# Side-chain swaps in an antibody Fv against RecX

The target was the regulatory protein RecX from Candidatus Amoebophilus.

Target sequence: MRSSETYLIAKQKLSDYCSYQERSKAEVLSKLQTYKNLSPAEVEQIIQELIAENFLNEKRYIAAFVHGKFSIKKWGKLKIHHVLTSKHIASQLIQQALSEIPDEVYQQTIQDLIQKKLATLKTPINAAIQKKVVNYLLQKGYEYELIRENLQAILQQEKL

Starting Fv, with VH and VL each numbered sequentially: VH: EVQLQESGPGLAKPSQTLSLTCSVTGSSVTSGFWNWIRKFPGNKLEYMGYISSSGITYYNPSLKSQISITRDTSKNHYYLQLNSVTTEDTATYYCARRTTAFPNFGVWGTGTTVTVSS VL: DIVLTQSPASLPVSLGQRATISCRASKSLTVDIFSLLHWYQQKPGQPPKPLIYLAKYLDSGVPARFSGSGSGTDFTLNIHPVEEEDAATYYCQHSLTDPKTFGGGTKLEIK

Modelled complex:
Amino acid sequence: MRSSETYLIAKQKLSDYCSYQERSKAEVLSKLQTYKNLSPAEVEQIIQELIAENFLNEKRYIAAFVHGKFSIKKWGKLKIHHVLTSKHIASQLIQQALSEIPDEVYQQTIQDLIQKKLATLKTPINAAIQKKVVNYLLQKGYEYELIRENLQAILQQEKL
Amino acid sequence: EVQLQESGPGLAKPSQTLSLTCSVTGSSVTSGFWNWIRKFPGNKLEYMGYISSSGITYYNPSLKSQISITRDTSKNHYYLQLNSVTTEDTATYYCARRTTAFPNFGVWGTGTTVTVSS
Amino acid sequence: DIVLTQSPASLPVSLGQRATISCRASKSLTVDIFSLLHWYQQKPGQPPKPLIYLAKYLDSGVPARFSGSGSGTDFTLNIHPVEEEDAATYYCQHSLTDPKTFGGGTKLEIK
Repeated sequence: MRSSETYLIAKQKLSDYCSYQERSKAEVLSKLQTYKNLSPAEVEQIIQELIAENFLNEKRYIAAFVHGKFSIKKWGKLKIHHVLTSKHIASQLIQQALSEIPDEVYQQTIQDLIQKKLATLKTPINAAIQKKVVNYLLQKGYEYELIRENLQAILQQEKL
Repeated sequence: EVQLQESGPGLAKPSQTLSLTCSVTGSSVTSGFWNWIRKFPGNKLEYMGYISSSGITYYNPSLKSQISITRDTSKNHYYLQLNSVTTEDTATYYCARRTTAFPNFGVWGTGTTVTVSS
Repeated sequence: DIVLTQSPASLPVSLGQRATISCRASKSLTVDIFSLLHWYQQKPGQPPKPLIYLAKYLDSGVPARFSGSGSGTDFTLNIHPVEEEDAATYYCQHSLTDPKTFGGGTKLEIK
């Protein structure tokens, strides 16, 4: 297969790849490297064309990732941050995307998770049960201070 | 750009109350976690406590009822008060900011040294 | 309180060599896939500067010659190659629970 034919085939396949779901630049690069007949210059040119044609947009990828992990999977910001960093996303872009989660929504999500976890555990609520709730939310990637503050607020309400 | 600057007396006598101010620019004290940390002679660091964006405080149990952290949102300042100081409270005091986006202390003040001696 | 034990306390290193700094926690700092252990660099007359967060990720503007590794109770900061500007005291710090604590520090000296 000629190099120019490989270029056109790769370009079309990567356009389809990006159309199926949002992709990071790293994912696109990894896919392109499976094509043996592409020079590094041709790989970079295909990536630039995908960006120019709006098939590839890193901010769109990050927004979709944050929505899926926070709104659906209920991951906390620490876990979302960790995973995006492992995907070579720049720290400034991660910080911008996470800051777009409204504080009220984030706090409400923590409260809902605490209440659901407490409902699955036996009463009464003692120090051991509080530890289990804290560990559960820590494992979902929520910040310790927010967990503690929201747990204490919920415990105050139950005294009333 | 977020900047923090401590100010304080430089010198204090044993049994006095130490009062420090952290002046904050580039962010509101109603956003994030606003901390106090001190460094002793001998270079040991001790976490002291915070005031949160909602005004909730946390104090290191080692400081018990000696410590109070407050804020003035109109001046965009937060404060450390340490009661009944001893020579063991001689240290450089830092204010530091943490946000929910990062788990570490991302921005520190330049520090203010307080010597407690009779 | 979680105790963080750094070693060595003092580390003389020649320019261009590798510096290895250890931090050992009295309790596991690992939750799920990440470790709540952070590193700071402090030069004389300056505040601590963030260096590495979550055991292994470089803070903004930190050169690639710095790296962090470890999990559970054992963590390592590596500097390779060591440069003149790396002379400083290095601290580990955990954020797993309250109170947050710091290691005792490691003073890196260029010999």

Every structure and binding outcome here was predicted by computer, and none was measured.

## Round 1: VH Ser54Arg

Here's what VH Ser54Arg did to this binder: it raised the predicted affinity. The serine, in CDR-H2, had only grazed target Glu149, whereas the longer arginine reached target Gln107 and formed a hydrogen bond. That reach may have helped in this setting, though it need not make arginine essential. The swap was kept.

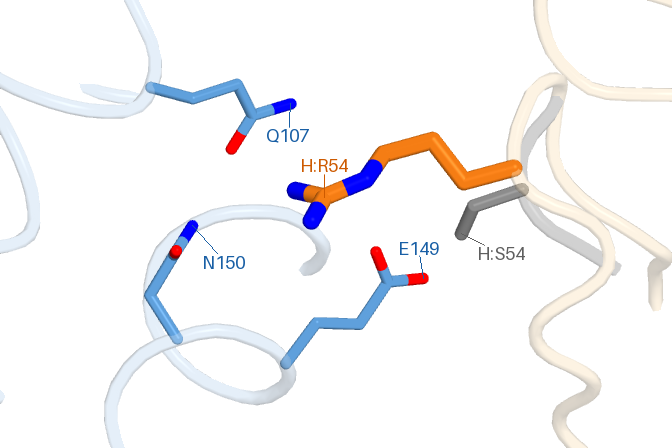
VH Ser54Arg, with the old side chain in gray, the new one in orange, and target Gln107, Glu149 and Asn150 in blue. The close-ups each come from a single predicted structure, whose polar contacts are dashed; the text counts only contacts that most of the models share.

## Round 2: VH Tyr50His and VH Arg98Pro

With VH Tyr50His and VH Arg98Pro, predicted affinity sank below that of the best design so far. In CDR-H2, Tyr50 had rested against target Glu145 and hydrogen-bonded to Arg148 and Glu149. In CDR-H3, Arg98 had formed a salt bridge with that same Glu145.

Neither replacement held a lasting contact, and hydrogen bonds elsewhere were both gained and lost. Leaving this acidic patch with fewer partners probably hurt, but the blame cannot be divided between the swaps. Both were dropped.

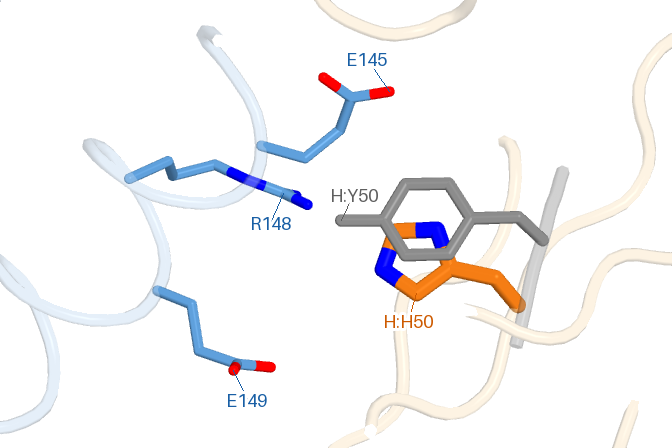
VH Tyr50His beside target Glu145, Arg148 and Glu149.

## Round 3: VH Pro103Arg and VL Tyr57Gly

The thing to know about VH Pro103Arg with VL Tyr57Gly is that the pair weakened the modelled interaction. The CDR-H3 arginine kept proline's contact with target Leu78, added packing against Glu143 and Tyr144, and formed a salt bridge with Glu145. In CDR-L2, however, glycine gave up tyrosine's hydrogen bond to target His82 and its packing against His82 and Thr85.

Hydrogen bonds to target Lys77 and His81 also disappeared. The losses apparently outweighed the new charge pairing, and neither swap was kept.

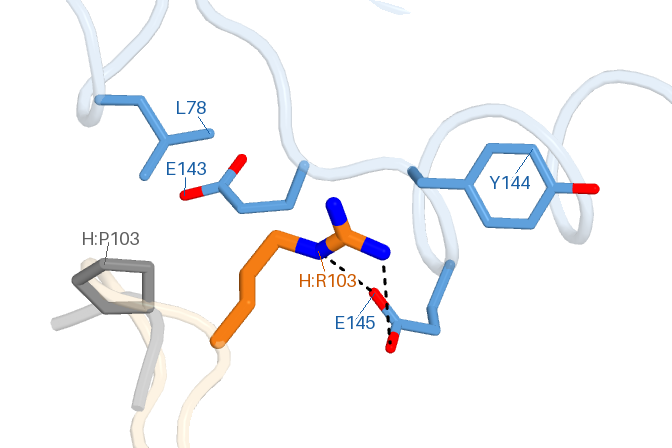
VH Pro103Arg with target Leu78, Glu143, Tyr144 and Glu145.

## Round 4: VH Pro103Met

VH Pro103Met was predicted to leave the Fv binding far less tightly. Methionine lay against target Glu143 and Tyr144 instead of Leu78, and the binder shifted on the target. Hydrogen bonds were lost from VH Tyr50 to target Glu149, VH Ala101 to target His81, and VL Ile33 to target His82.

Proline's ring restricts the backbone, so it may have held CDR-H3 in a shape that fitted the site. The proline stayed.

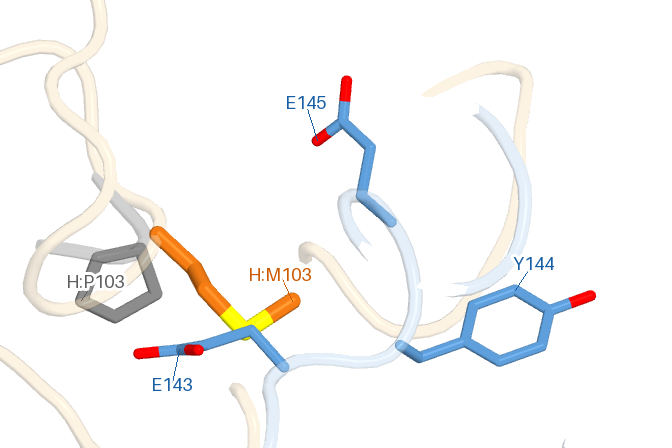
VH Pro103Met near target Glu143, Tyr144 and Glu145, with the old binder laid onto the new pose.

## Round 5: VH Phe33Pro and VL Thr97Ile

Set against the best design so far, the variant with VH Phe33Pro and VL Thr97Ile was a far weaker predicted binder. The CDR-H1 phenylalanine had covered target Glu145 and Leu146, while proline only brushed Glu145. VH Tyr50 also lost its hydrogen bonds to target Arg148 and Glu149.

The CDR-L3 isoleucine met target Tyr144 just as threonine had. That points toward the missing aromatic ring, although the pairing prevents a firm verdict. Both swaps were discarded.

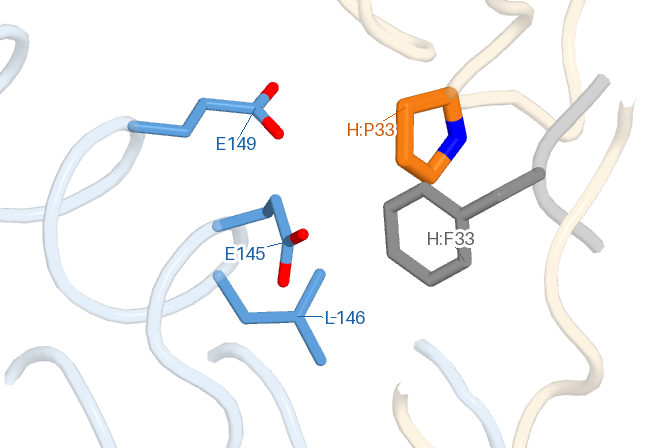
VH Phe33Pro alongside target Glu145, Leu146 and Glu149.

## Round 6: VL Ile33Leu

Here's what VL Ile33Leu did: it left predicted affinity about the same. The CDR-L1 isoleucine had nestled against target Lys79 and His82, with a backbone hydrogen bond to the latter. Leucine, which branches farther from the backbone, hardly reached His82. The thinner contacts do not explain the level result. Isoleucine was retained.

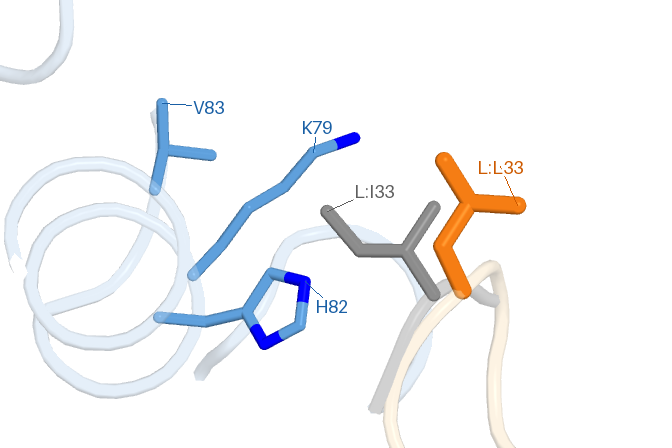
VL Ile33Leu near target Lys79, His82 and Val83.

## Round 7: VH Ile56Val and VL Tyr53Gly

The computed affinity of the variant with VH Ile56Val and VL Tyr53Gly fell below that of the best design so far. Valine preserved the CDR-H2 contact with target Glu149. Glycine removed a framework tyrosine that had both leaned on target His81 and hydrogen-bonded to it, and VH Ala101 lost its backbone bond to that histidine too.

A looser hold on His81 seems the likelier cause, though neither swap was tested alone. Neither went forward.

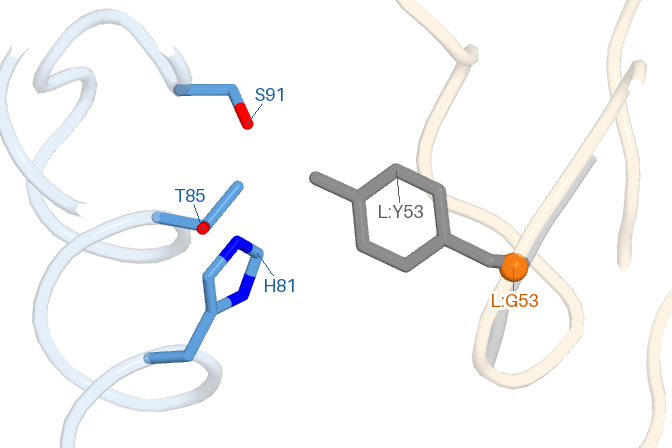
VL Tyr53Gly with target His81, Thr85 and Ser91.

## Round 8: VL Tyr57His

By prediction, VL Tyr57His left the Fv binding more tightly. The CDR-L2 histidine kept the hydrogen bond to target His82 and the contact with Thr85, while giving up tyrosine's packing against His82. A smaller polar ring may fit more comfortably here, but no new contact accounts for the gain. The swap joined VH Arg54 in the best design so far.

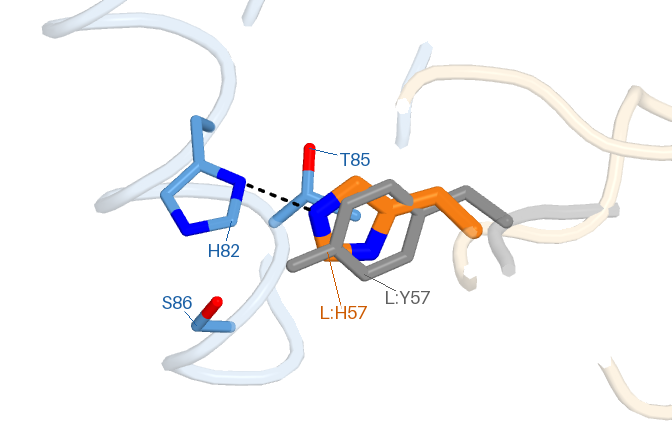
VL Tyr57His beside target His82, Thr85 and Ser86.

## Round 9: VH Phe33Gly and VL Leu54Arg

The thing to know about VH Phe33Gly with VL Leu54Arg is that they greatly weakened the predicted interaction. Glycine abandoned the packing against target Glu145 and Leu146. The CDR-L2 arginine kept leucine's contact with target His82 and added hydrogen bonds to His81 and His82, but VH Ala101 and VL Tyr53 lost their own bonds to His81. VH Thr100 lost its bond to target Lys77 as well.

Either the lost ring or a disruptive arginine could have contributed. Both swaps were dropped.

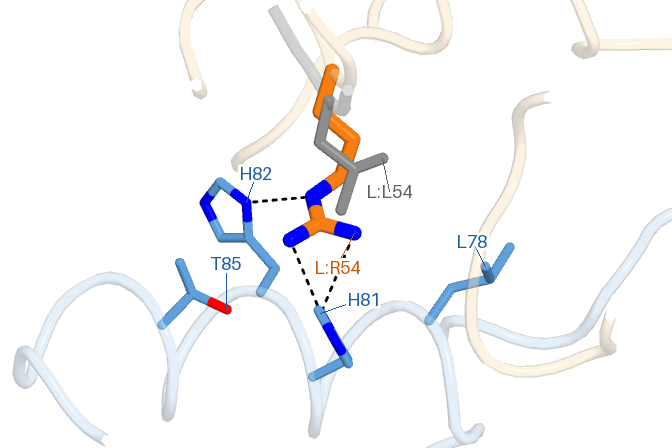
VL Leu54Arg among target Leu78, His81, His82 and Thr85.

## Round 10: VH Arg54Gly

Compared with the best design so far, VH Arg54Gly gave a roughly equivalent predicted binder. By now the arginine merely rested against target Gln107, and glycine made no stable contact. Elsewhere, VH Ala101 gained packing against target Gln95, and VL Tyr53 a hydrogen bond to target Thr85. These may have compensated, or the arginine may have been contributing little. Arginine stayed.

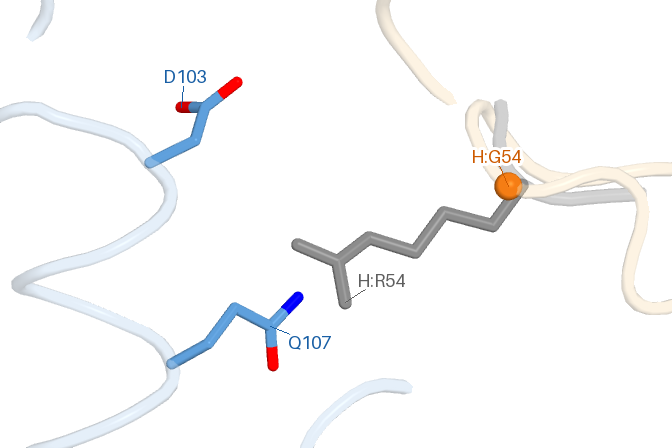
VH Arg54Gly near target Asp103 and Gln107.

## Round 11: VH Phe102His and VL Asp98Leu

Here's what VH Phe102His and VL Asp98Leu did together: they raised the computed affinity. The CDR-H3 histidine sat against target His81 and Gln95, as phenylalanine had. In CDR-L3, leucine gave up aspartate's salt bridge with target Arg148, kept the contact with Tyr144 and added one with Glu145. VH Thr100 also gained packing against target Lys77 and Tyr106, and VH Ala101 against target Gln95.

In the starting design, the aspartate had lain close to target Glu145, so relief of charge repulsion is plausible. So is a snugger CDR-H3, and neither swap can claim the credit alone. Both were carried forward.

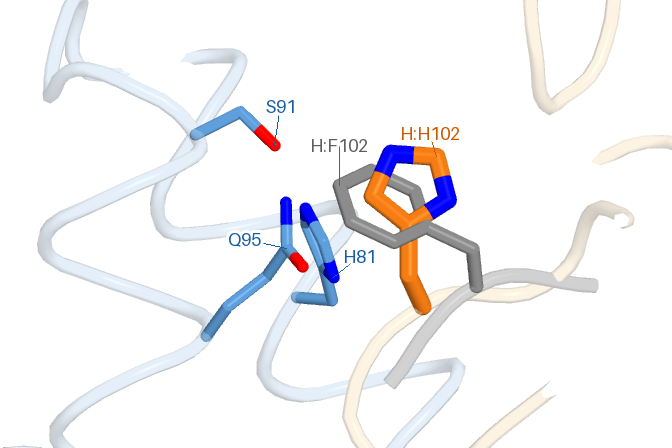
VH Phe102His with target His81, Ser91 and Gln95.

## Round 12: VL Ser60Asn

The VL Ser60Asn variant's predicted affinity stayed about level with that of the best design so far. The CDR-L2 serine had hydrogen-bonded to target Gln92, which asparagine only skimmed. That bond was perhaps worth little because water can replace it. Serine remained.

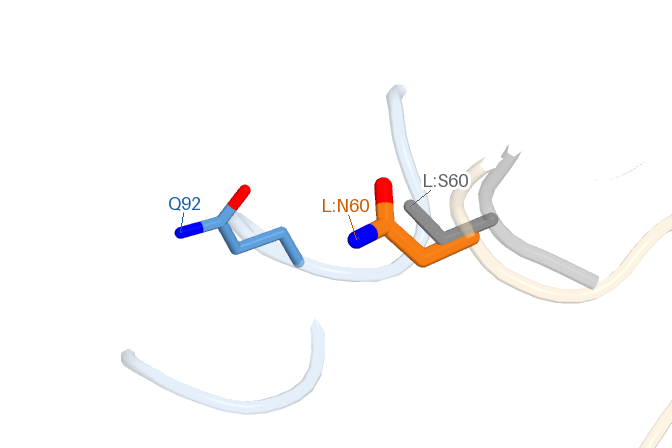
VL Ser60Asn beside target Gln92.

## Round 13: VL Phe34Leu

The thing to know about VL Phe34Leu is that it scarcely altered the modelled binding strength. In CDR-L1, leucine still covered target Leu78, Lys79 and His82, though no longer Gly141. The loop lost backbone hydrogen bonds to target Gln139 and His82, while other binder residues gained packing. A smaller hydrophobic side chain seemed adequate, but the swap was not adopted.

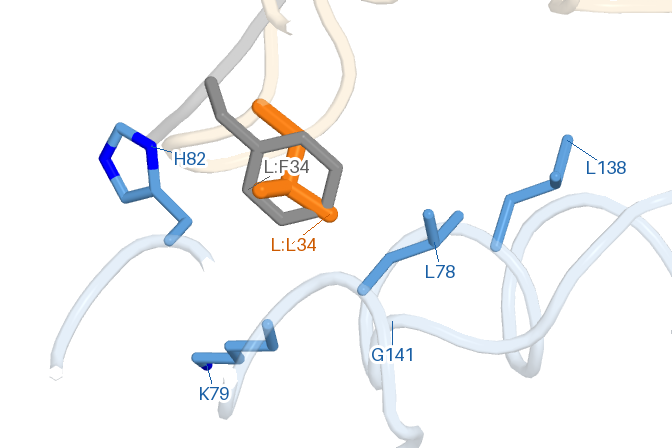
VL Phe34Leu among target Leu78, Lys79, His82, Leu138 and Gly141.

## Round 14: VL Thr97Met

VL Thr97Met was predicted to leave the Fv binding about as tightly as before. Both side chains lay against target Tyr144, suggesting that the extra length found nothing more to grip from this CDR-L3 position. Threonine was kept.

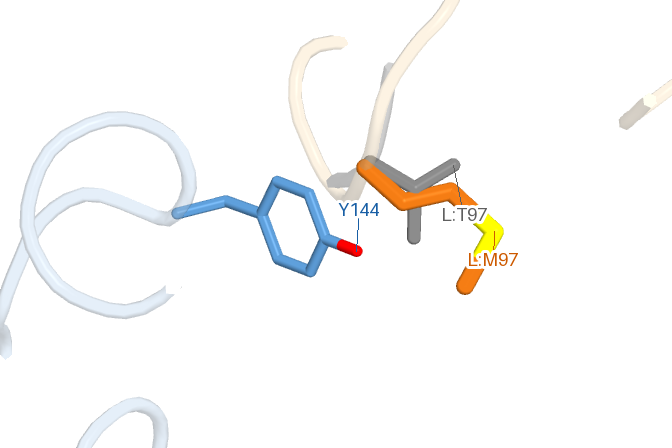
VL Thr97Met next to target Tyr144.

## Round 15: VH Ser52Glu

Set against the best design so far, VH Ser52Glu gave a comparable predicted binder. The CDR-H2 serine had made only glancing contact with target Glu149. Glutamate pressed against it, bringing two negative charges together, while VH Arg54 left target Gln107 to form a salt bridge with Glu149. Attraction and repulsion may have roughly cancelled. The swap was set aside.

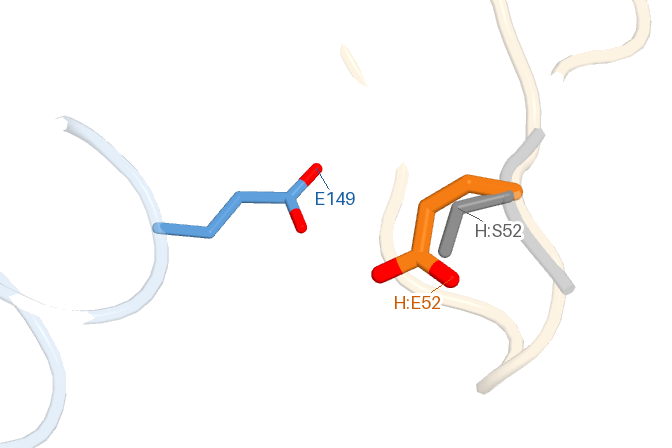
VH Ser52Glu beside target Glu149.

## Round 16: VH Ala101Gly

Here's what VH Ala101Gly did: it kept expected affinity essentially unchanged. Glycine preserved the CDR-H3 backbone hydrogen bond to target His81 and added one to Glu143, but lost alanine's packing against Gln95. VH Thr99 gained a hydrogen bond to target Gln95, while VH Thr100 lost packing against target Tyr106 and Glu143. It looked like an even trade, and alanine stayed.

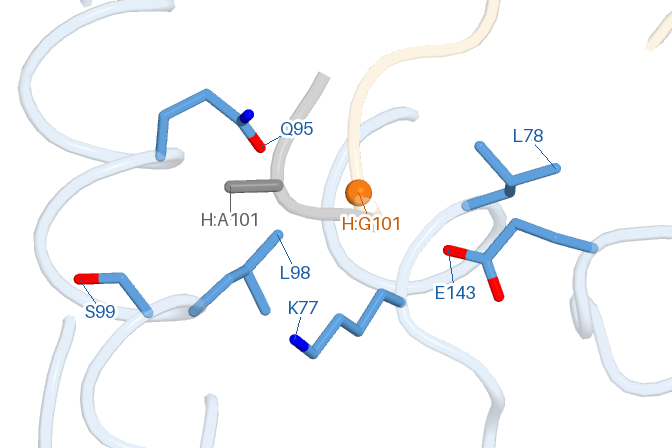
VH Ala101Gly with target Lys77, Leu78, Gln95, Leu98, Ser99 and Glu143.

## Round 17: VH Arg54Ser

With VH Arg54Ser, predicted affinity remained close to that of the best design so far. Restoring the original serine exchanged packing against target Gln107 for a faint touch on Glu149. Together with the glycine result, this suggests that arginine's early advantage had faded as the design changed. The reversal brought no gain, so arginine was retained.

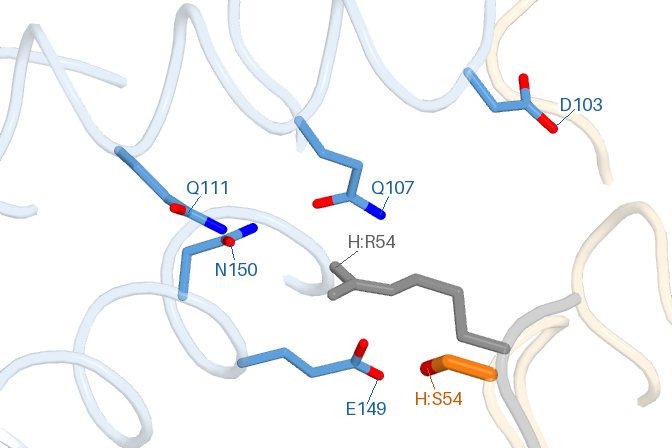
VH Arg54Ser near target Asp103, Gln107, Gln111, Glu149 and Asn150.

## The final design

The best design overall carried VH Ser54Arg, VH Phe102His, VL Tyr57His and VL Asp98Leu. It was predicted to bind far better than the starting Fv, and its interface was modelled with confidence.

Final sequence: VH: EVQLQESGPGLAKPSQTLSLTCSVTGSSVTSGFWNWIRKFPGNKLEYMGYISSRGITYYNPSLKSQISITRDTSKNHYYLQLNSVTTEDTATYYCARRTTAHPNFGVWGTGTTVTVSS VL: DIVLTQSPASLPVSLGQRATISCRASKSLTVDIFSLLHWYQQKPGQPPKPLIYLAKHLDSGVPARFSGSGSGTDFTLNIHPVEEEDAATYYCQHSLTLPKTFGGGTKLEIK

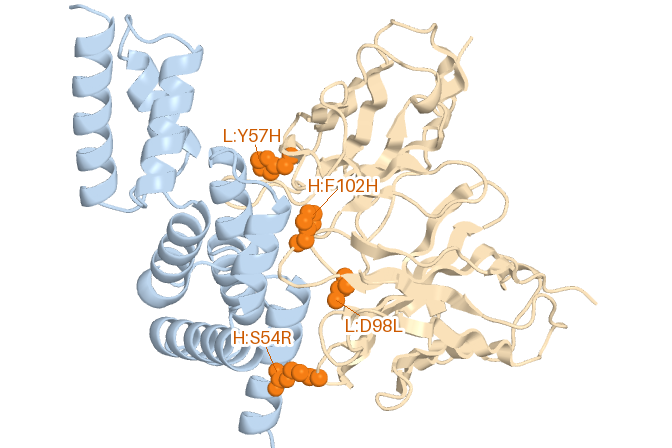
The whole final complex, with the target in pale blue, the binder in pale orange and the side chains that differ from the start as orange spheres.

## What RecX wants from a binder

The predictions favor a grip on two helical patches. Around target Glu145, Leu146 and Glu149, they favor aromatic side chains at VH 33 and VH 50, with the positive charges of VH Arg98 and VL Lys100 pairing with Glu145. A neutral leucine at VL 98 did well here when combined with histidine at VH 102.

Around target Leu78, His81 and His82, they favor proline at VH 103, a small residue at VH 101 whose backbone can bond to His81, and hydrogen-bonding rings at VL 53 and VL 57. At VL 57, histidine was preferred to tyrosine.

VH 52, VL 33, VL 34, VL 60 and VL 97 each tolerated the single swap tried there, and VH 54 accepted small residues in the later designs. The changes to avoid are replacing VH Pro103 and, judging from paired swaps, stripping away the interface rings at VH 33, VL 53 or VL 57, or replacing VH Tyr50 and VH Arg98 together. New salt bridges and hydrogen bonds did not rescue predicted binding in variants that lost these anchors.